# A nanobody against a helix-turn-helix domain

The starting design is a nanobody, a single antibody domain that reaches its target mainly through three loops. The target is an HTH cro/C1-type domain-containing protein from Pseudomonadota, and the sequence below may be only one domain of it. Domains of this family typically bind DNA.

Target: MDKRYATLTLPQQLELRKKAISDVLANPQWSLAQAVRHLKKTMHLTTAELAQLAGISFRTLQDIEREKSEGTVQTMNRVFGVLGLKLGVVRVSHDDEFRAVSAPESAHEA

Starting design: QVQLVETGGGLVQPGGSLRLSCTASGFTFGDYLMTWYRQAPGKQRELVAVIYPNGGTTNYTDSVRGRFTISRDNTKNMVYLQMNSLKPEDTAVYYCNVEGSDSWGQGTQVTVSS

Predicted structure:
Amino acid sequence: MDKRYATLTLPQQLELRKKAISDVLANPQWSLAQAVRHLKKTMHLTTAELAQLAGISFRTLQDIEREKSEGTVQTMNRVFGVLGLKLGVVRVSHDDEFRAVSAPESAHEA
Amino acid sequence: QVQLVETGGGLVQPGGSLRLSCTASGFTFGDYLMTWYRQAPGKQRELVAVIYPNGGTTNYTDSVRGRFTISRDNTKNMVYLQMNSLKPEDTAVYYCNVEGSDSWGQGTQVTVSS
Repeated sequence: MDKRYATLTLPQQLELRKKAISDVLANPQWSLAQAVRHLKKTMHLTTAELAQLAGISFRTLQDIEREKSEGTVQTMNRVFGVLGLKLGVVRVSHDDEFRAVSAPESAHEA
Repeated sequence: QVQLVETGGGLVQPGGSLRLSCTASGFTFGDYLMTWYRQAPGKQRELVAVIYPNGGTTNYTDSVRGRFTISRDNTKNMVYLQMNSLKPEDTAVYYCNVEGSDSWGQGTQVTVSS
């Protein structure tokens, strides 16, 4: 899409956000870096815009995106918090290799 | 359970100001994107403003940009909507909401009339 996040209307921004939520939830196998790159592409965000939305520094996000840092759980939750998501724990089972894991519950209870 | 209570509405003249407040409970307030919506008689509820968690980034629909300001106080579980330069077209019931919730408060009536 040619248009950047800052030029989109608020309803357009939220529609792209809904798509980003669906994509992340459908791909539990993604690393944080993969999820960040996809989130930026889907929502038409620059690194600086995503960092601002997440409430973290540009350098912190850039290091995660370039796989120079794994980030803390707090940082991961701030990034996923842009989508109303957070990290959770799931049971390890042999079936998990072939199906998506459930999203964190916080996005659904509010 | 999610509970949202809107206050601060009233009758004002065109060009006037109002400040709406929303008290939220039943969830971890600081984790969520919070929104204001409005619904005029006979129309669908429409988005007005959003405020993100972490960092507090805001955005607005074009019809209110520059006139309305959304803010939040995570220590008090409150969301605010400062409405300046009010127009008759702003007449509606205003609702706050937390993303992902089907729970709505009663809303607060804003009437802009000469």

Both chains are numbered sequentially, not by an antibody scheme. The structures and the binding effects are computed, not measured, and could be wrong.

In the starting model, the nanobody's second loop does most of the work. Its V50 and N59 meet the target's L10, with N59 also hydrogen-bonding to target Q13. Its Y52 packs against target L53 and V82, T57 also meets L53, and N54 lies on target R78. From the framework, binder L47 sits against target L10 and L14. In the third loop, binder E99 forms a salt bridge, a pairing of opposite charges, with target R17. Each round below swaps one or two binder residues and compares the result with the baseline, the best design so far.

## The second loop, positions 54 to 59

What happens with T57->I + N59->K? Both residues are in the second loop. In the baseline, T57 packs on target L53, while N59 touches target L10 and hydrogen-bonds to target Q13. Together the swaps rank worse, so the baseline stays. The pose shifts; I57 covers target Q52 and L53, and K59 still meets L10 but loses the bond to Q13. That lost bond may contribute, though the pair can't be separated.

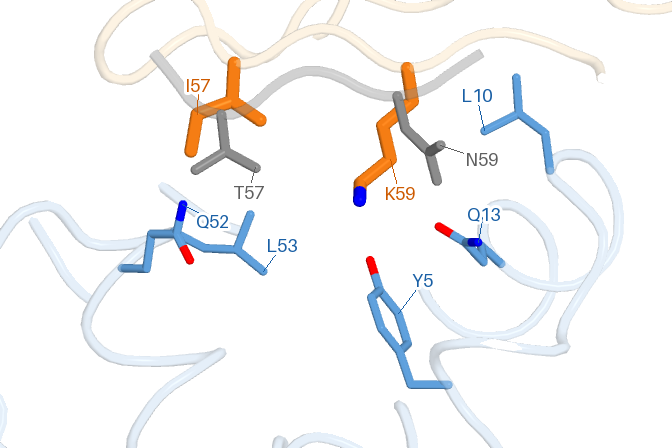
Close-up of T57->I + N59->K, with the old side chains in gray, the new ones in orange and target residues Y5, L10, Q13, Q52 and L53 in blue. In every panel, a dashed line is a polar contact in that particular model; the text goes by what most predictions agree on, which may be fewer bonds.

Does the loop need a side chain at position 54? The swap is N54->G, and it removes a residue that lies against target R78. The modelled interaction gets weaker, and the baseline is kept. G54 makes only faint contact with the target's A54 and G55, and the pose shifts, even though binder Y52 gains a hydrogen bond to target Y5. Glycine has no side chain to rest on R78, which probably explains the loss.

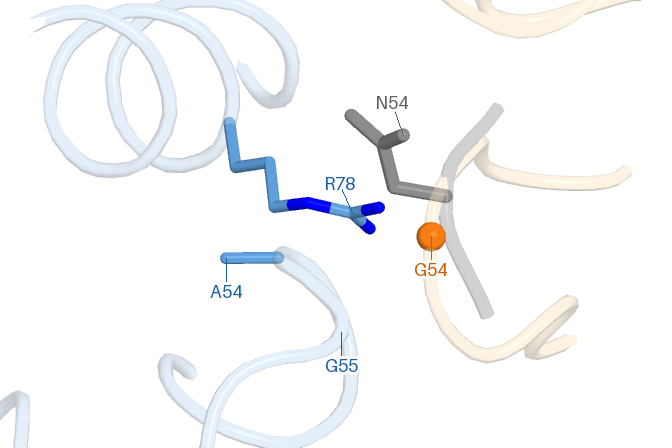
Close-up of N54->G, with target residues A54, G55 and R78 drawn.

## The first and third loops, near target R17

Can a larger, aromatic residue replace the leucine at position 33? L33 is in the first loop and only grazes target R17, and the swap is L33->F. It is predicted to destabilize the complex severely, and the baseline is unchanged. The model no longer settles on a trustworthy binding pose, so there are no new contacts to read. The ring's extra bulk may not fit, but such light contact in the old model doesn't account for so large a drop.

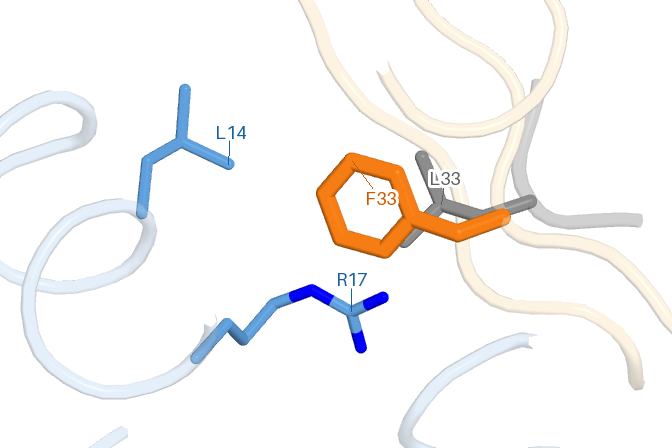
Close-up of L33->F, with target residues L14 and R17 drawn.

What if that position turns polar instead? L33->Q replaces the same lightly touching leucine with a side chain of similar size. Predicted affinity decreases sharply, and the swap is dropped. Again no reliable pose emerges. Since size hardly changes, the loss of oily character is the likelier problem.

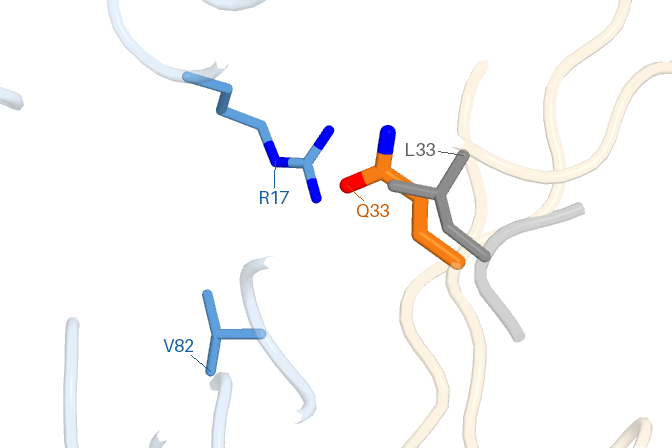
Close-up of L33->Q, with target residues R17 and V82 drawn.

What does a charged side chain do at position 100? This third-loop glycine has no lasting contact with the target, and the swap is G100->E. It ranks better and becomes the new baseline. The pose shifts, and E100 now packs on target L14 and K18. A side chain where there was none, with a negative charge close to a lysine, is a plausible source of the gain.

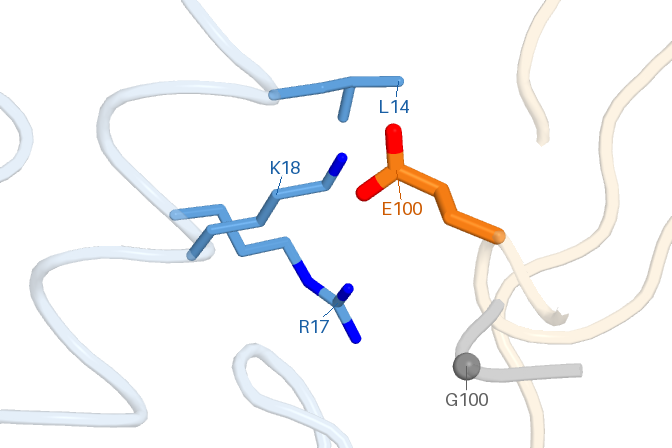
Close-up of G100->E, the old binder laid onto the new pose, with target residues L14, R17 and K18 drawn.

With E100 in place, could an acid at position 33 also exploit the nearby positive charge? In this baseline L33 packs on target R17, and the swap is L33->D. It is computed to be strongly unfavorable, so L33 remains. The model once more fails to find a pose it can trust. Aspartate is shorter than leucine and charged, and any attraction to R17 evidently doesn't make up for the lost oily surface.

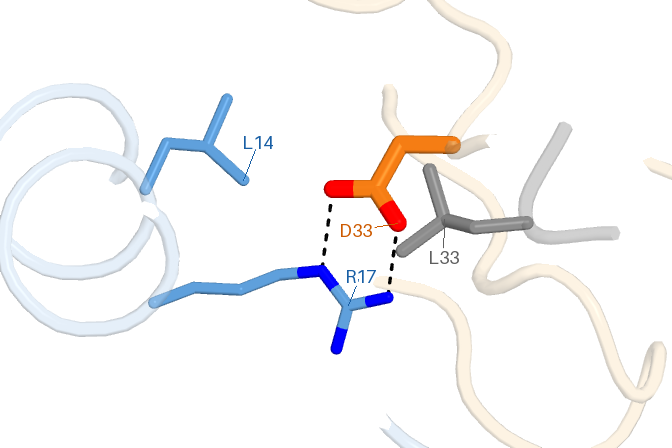
Close-up of L33->D, with target residues L14 and R17 drawn.

## The second loop over Q52, L53 and R78

Is asparagine special at position 54, or will another small polar residue do? N54 rests on target R78, and the swap is N54->T. It ranks level with the baseline, which therefore stands. T54's side chain hydrogen-bonds to the backbone of target L53 and R78 and packs on target A54 and G81, while binder L33 and V50 both pick up contact with target L14. These additions bring no predicted gain, and the contacts don't say why.

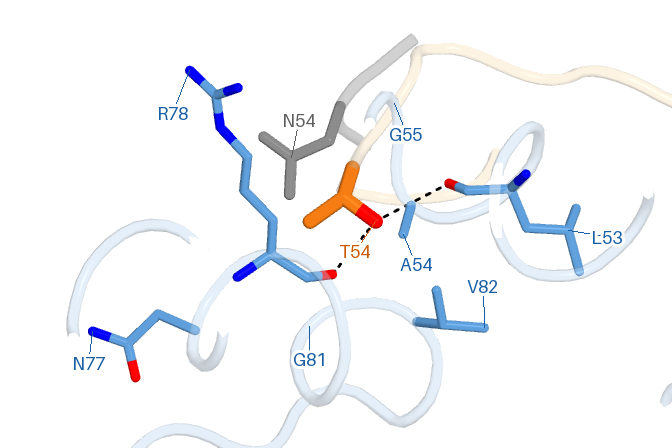
Close-up of N54->T, with target residues L53, A54, G55, N77, R78, G81 and V82 drawn.

How much does the exact polar group matter at position 57? T57 hydrogen-bonds to the backbone of target Q52 and packs on target L53, and the swap is T57->N. Predicted affinity barely moves, and the baseline keeps its threonine. N57 preserves both contacts, which fits the flat result. Elsewhere, binder V50 reaches target L14 and binder N54 reaches target G81.

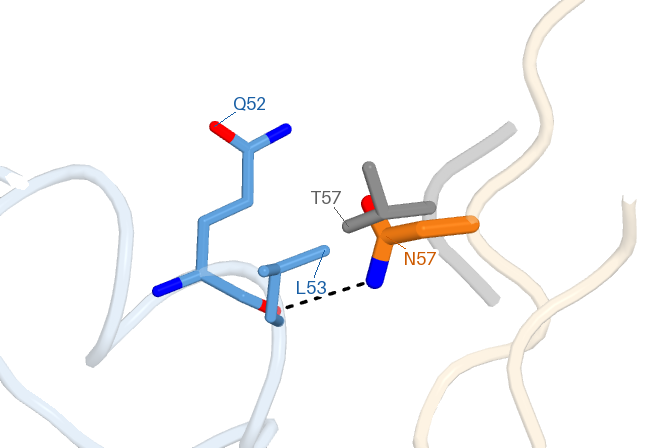
Close-up of T57->N, with target residues Q52 and L53 drawn.

What does a small hydroxyl add at position 55? The binder's G55 has only slight contact with the target's own G55, and the swap is G55->S. It is predicted to stabilize the complex, and it is carried forward. S55's side chain hydrogen-bonds to the backbone of target Q52 and L53 and also packs on L53. Glycine has no side chain to do this, so the new hydroxyl is the likely reason.

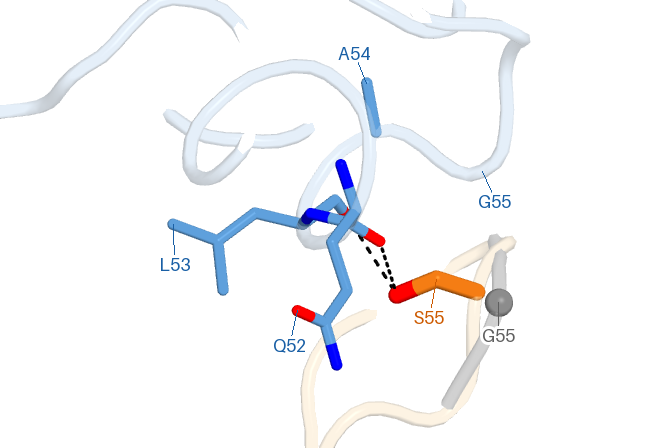
Close-up of G55->S, with target residues Q52, L53, A54 and G55 drawn.

## The second loop again, with a change in the third

Can two established contacts be traded away together? The swaps are N59->T + E100->I. N59 packs on target L10 and hydrogen-bonds to target Q13; E100 packs on target L14 and K18 and pairs with the charge on target R17. The pair ranks better and becomes the new baseline. Yet T59 only skims target Y5, L10 and Q13, and I100 has no lasting contact. Binder V50 gains target L14 and N54 regains R78, but the contacts don't clearly explain the improvement, and neither swap can claim it alone.

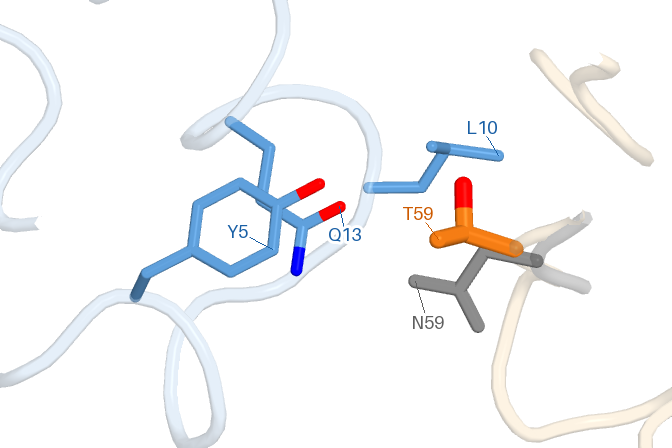
Close-up of N59->T, with target residues Y5, L10 and Q13 drawn.

Could a long, positively charged side chain take over from the tyrosine at position 52? Y52 packs on target L53 and V82, and the swap is Y52->R. The modelled interaction becomes far weaker, so the tyrosine stays. The binder takes up a different pose, with R52 hydrogen-bonding to the backbone of target A54. A charged chain is a poor substitute for an aromatic ring against oily residues, which likely matters here.

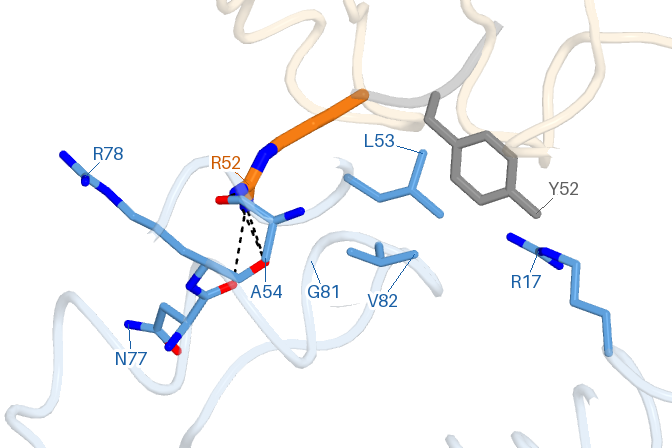
Close-up of Y52->R, with target residues R17, L53, A54, N77, R78, G81 and V82 drawn.

Is there room for a large ring at position 57? T57 hydrogen-bonds to the backbone and side chain of target Q52 and packs on target L53, and the swap is T57->Y. The outcome is essentially a tie, and the baseline doesn't change. Y57 packs on Q52 and L53 without those hydrogen bonds, while binder T59 gains one to target Q13. The ring's broader packing may offset the lost bonds.

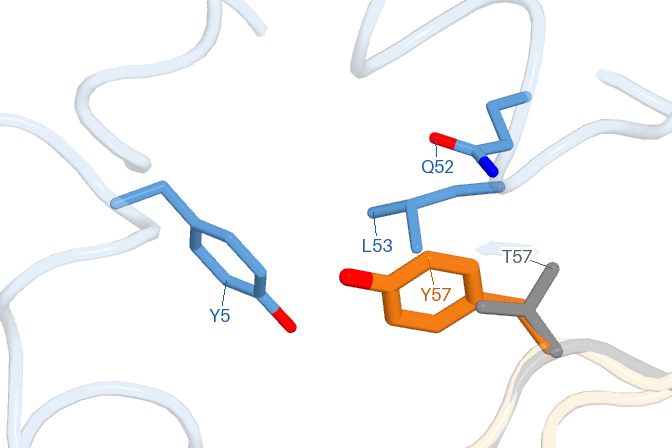
Close-up of T57->Y, with target residues Y5, Q52 and L53 drawn.

What does slightly more bulk do at positions 50 and 55? The swaps are V50->L + S55->T. V50 packs on target L10 and L14; S55 hydrogen-bonds to the backbone of target Q52 and L53 and packs on L53. The pair is computed to be unfavorable and is set aside. L50 keeps its contacts, but T55 retains only the bond to L53's backbone. Binder D31 also loses its salt bridge with target K86, and T57 its bond to Q52's backbone. Added bulk may disturb the fit, though the model can't say which swap is responsible.

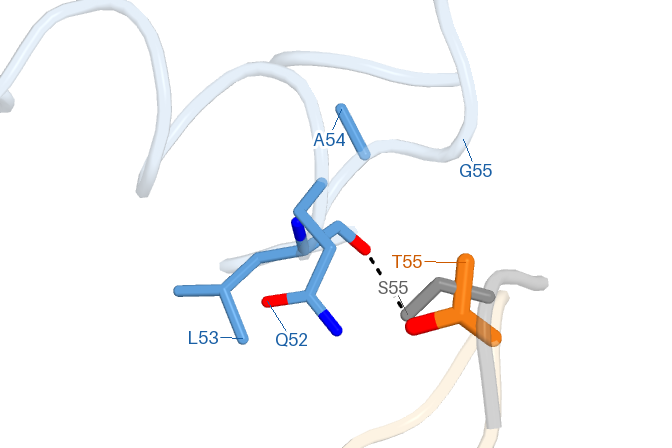
Close-up of S55->T, with target residues Q52, L53, A54 and G55 drawn.

Does an aromatic ring at 54 help when asparagine returns to 59? The swaps are N54->Y + T59->N. N54 packs on target R78, and T59 lightly brushes target Y5, L10 and Q13. Together they rank about even with the baseline, which is retained. Y54 still lies on R78, and N59 recovers L10 and the hydrogen bond to Q13. Meanwhile binder V50 loses target L14 and S55 loses its packing on L53, so gains and losses may cancel.

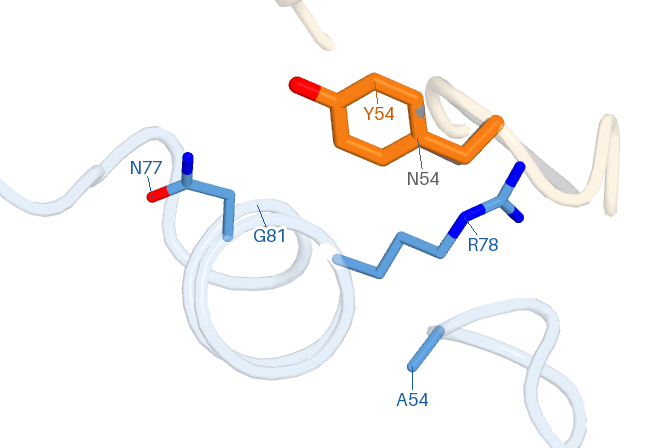
Close-up of N54->Y, with target residues A54, N77, R78 and G81 drawn.

## The third loop's salt bridge

Can broad aromatic packing replace a charge pair? The third loop's E99 forms the salt bridge with target R17, and the swap is E99->W. Predicted affinity drops steeply, and E99 is kept. W99 does pack on target L14, R17 and K18, so contact itself isn't missing. Tryptophan is neutral, however, and cannot balance arginine's charge, which is the probable cost.

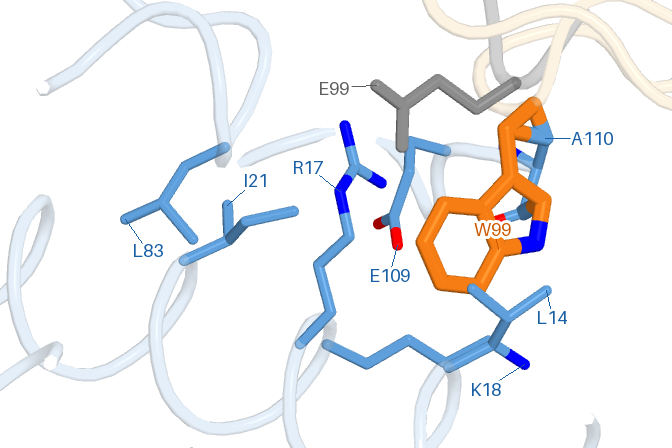
Close-up of E99->W, with target residues L14, R17, K18, I21, L83, E109 and A110 drawn.

## Position 52, against L53 and V82

If oily contact is what Y52 provides, will leucine do? Y52 packs on target L53 and V82, and the swap is Y52->L. It ranks far worse, leaving the baseline as it was. The pose is different again, with L52 against target G81 and V82 but no longer on L53. Leucine is oily but smaller and has no ring, so oiliness alone seems not to be enough.

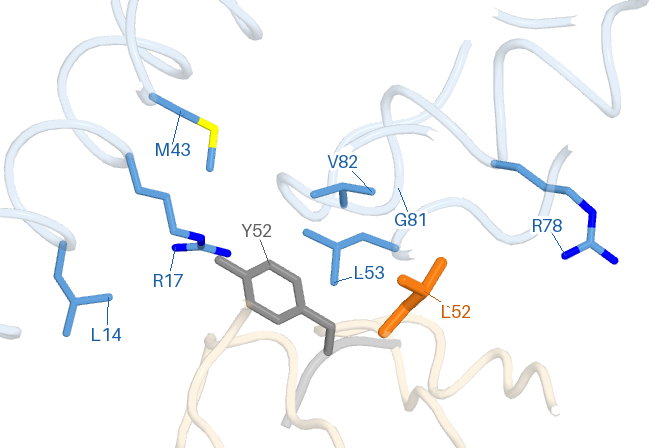
Close-up of Y52->L, with target residues L14, R17, M43, L53, R78, G81 and V82 drawn.

What if the bulk moves from position 52 to position 55? The swaps are Y52->S + S55->L. Y52 packs on target L53 and V82; S55 hydrogen-bonds to the backbone of target Q52 and L53 and packs on L53. Together they are predicted to destabilize the complex badly, and the baseline holds. In a different pose, S52 just brushes target G81 and L55 finds no lasting contact. Losing the large ring probably hurts, but the share due to each swap is unknown.

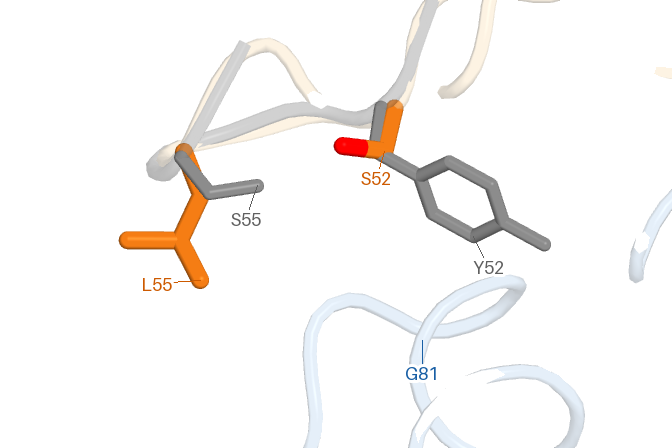
Close-up of Y52->S + S55->L, the old binder laid onto the new pose, with target residue G81 drawn.

## What this target wants from a binder

The best design overall carries G55->S, N59->T and G100->I relative to the start, and it ranks far better than the starting design.

Final design: QVQLVETGGGLVQPGGSLRLSCTASGFTFGDYLMTWYRQAPGKQRELVAVIYPNSGTTTYTDSVRGRFTISRDNTKNMVYLQMNSLKPEDTAVYYCNVEISDSWGQGTQVTVSS

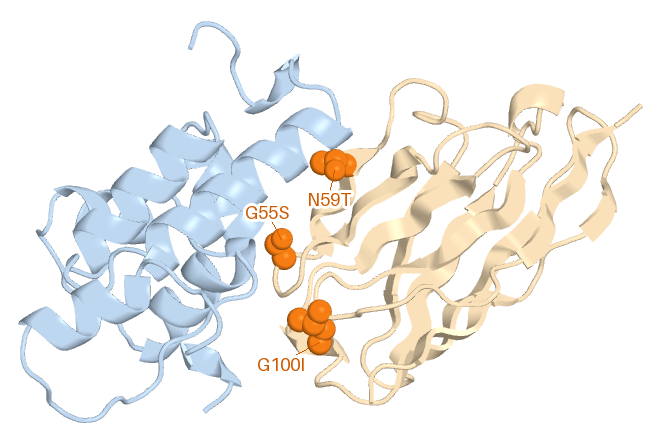
The whole final complex, with the target in pale blue, the binder in pale orange and the side chains that differ from the start as orange spheres.

The predictions favor a second loop built around an aromatic residue at 52, set against target L53 and V82. Arginine and leucine each fail there alone, and serine fails in a pair. Next to it, a small hydroxyl at 55 is favored over glycine because it can reach the backbone of target Q52 and L53. Threonine and leucine at 55 appear only in losing pairs, so their own effects remain open.

Near target R17, the predictions favor an acid at 99 and leucine at 33. Replacing the acid with tryptophan costs a great deal despite new packing. Phenylalanine, glutamine and aspartate all fail at 33, more severely than its modest contacts would suggest, so that position is best left alone.

Other positions look more forgiving. Position 54 wants a side chain rather than glycine: threonine matches asparagine, and tyrosine holds level in a pair. Position 57 accepts threonine, asparagine or tyrosine, all of which pack on target L53; isoleucine loses only alongside N59->K. Side chains at 100 accompany both gains over glycine, but isoleucine's benefit is tied to N59->T, so neither the best residue at 59 nor the need for charge at 100 is settled.

Valine at 50 and the framework's L47 supply oily contact with target L10 and L14, and D31 pairs with target K86. L47 and D31 are never swapped, and V50 only in a losing pair, so keeping all three is the cautious choice. Above all, the predictions advise against giving up the ring at 52 or the charge at 99 for new contacts elsewhere.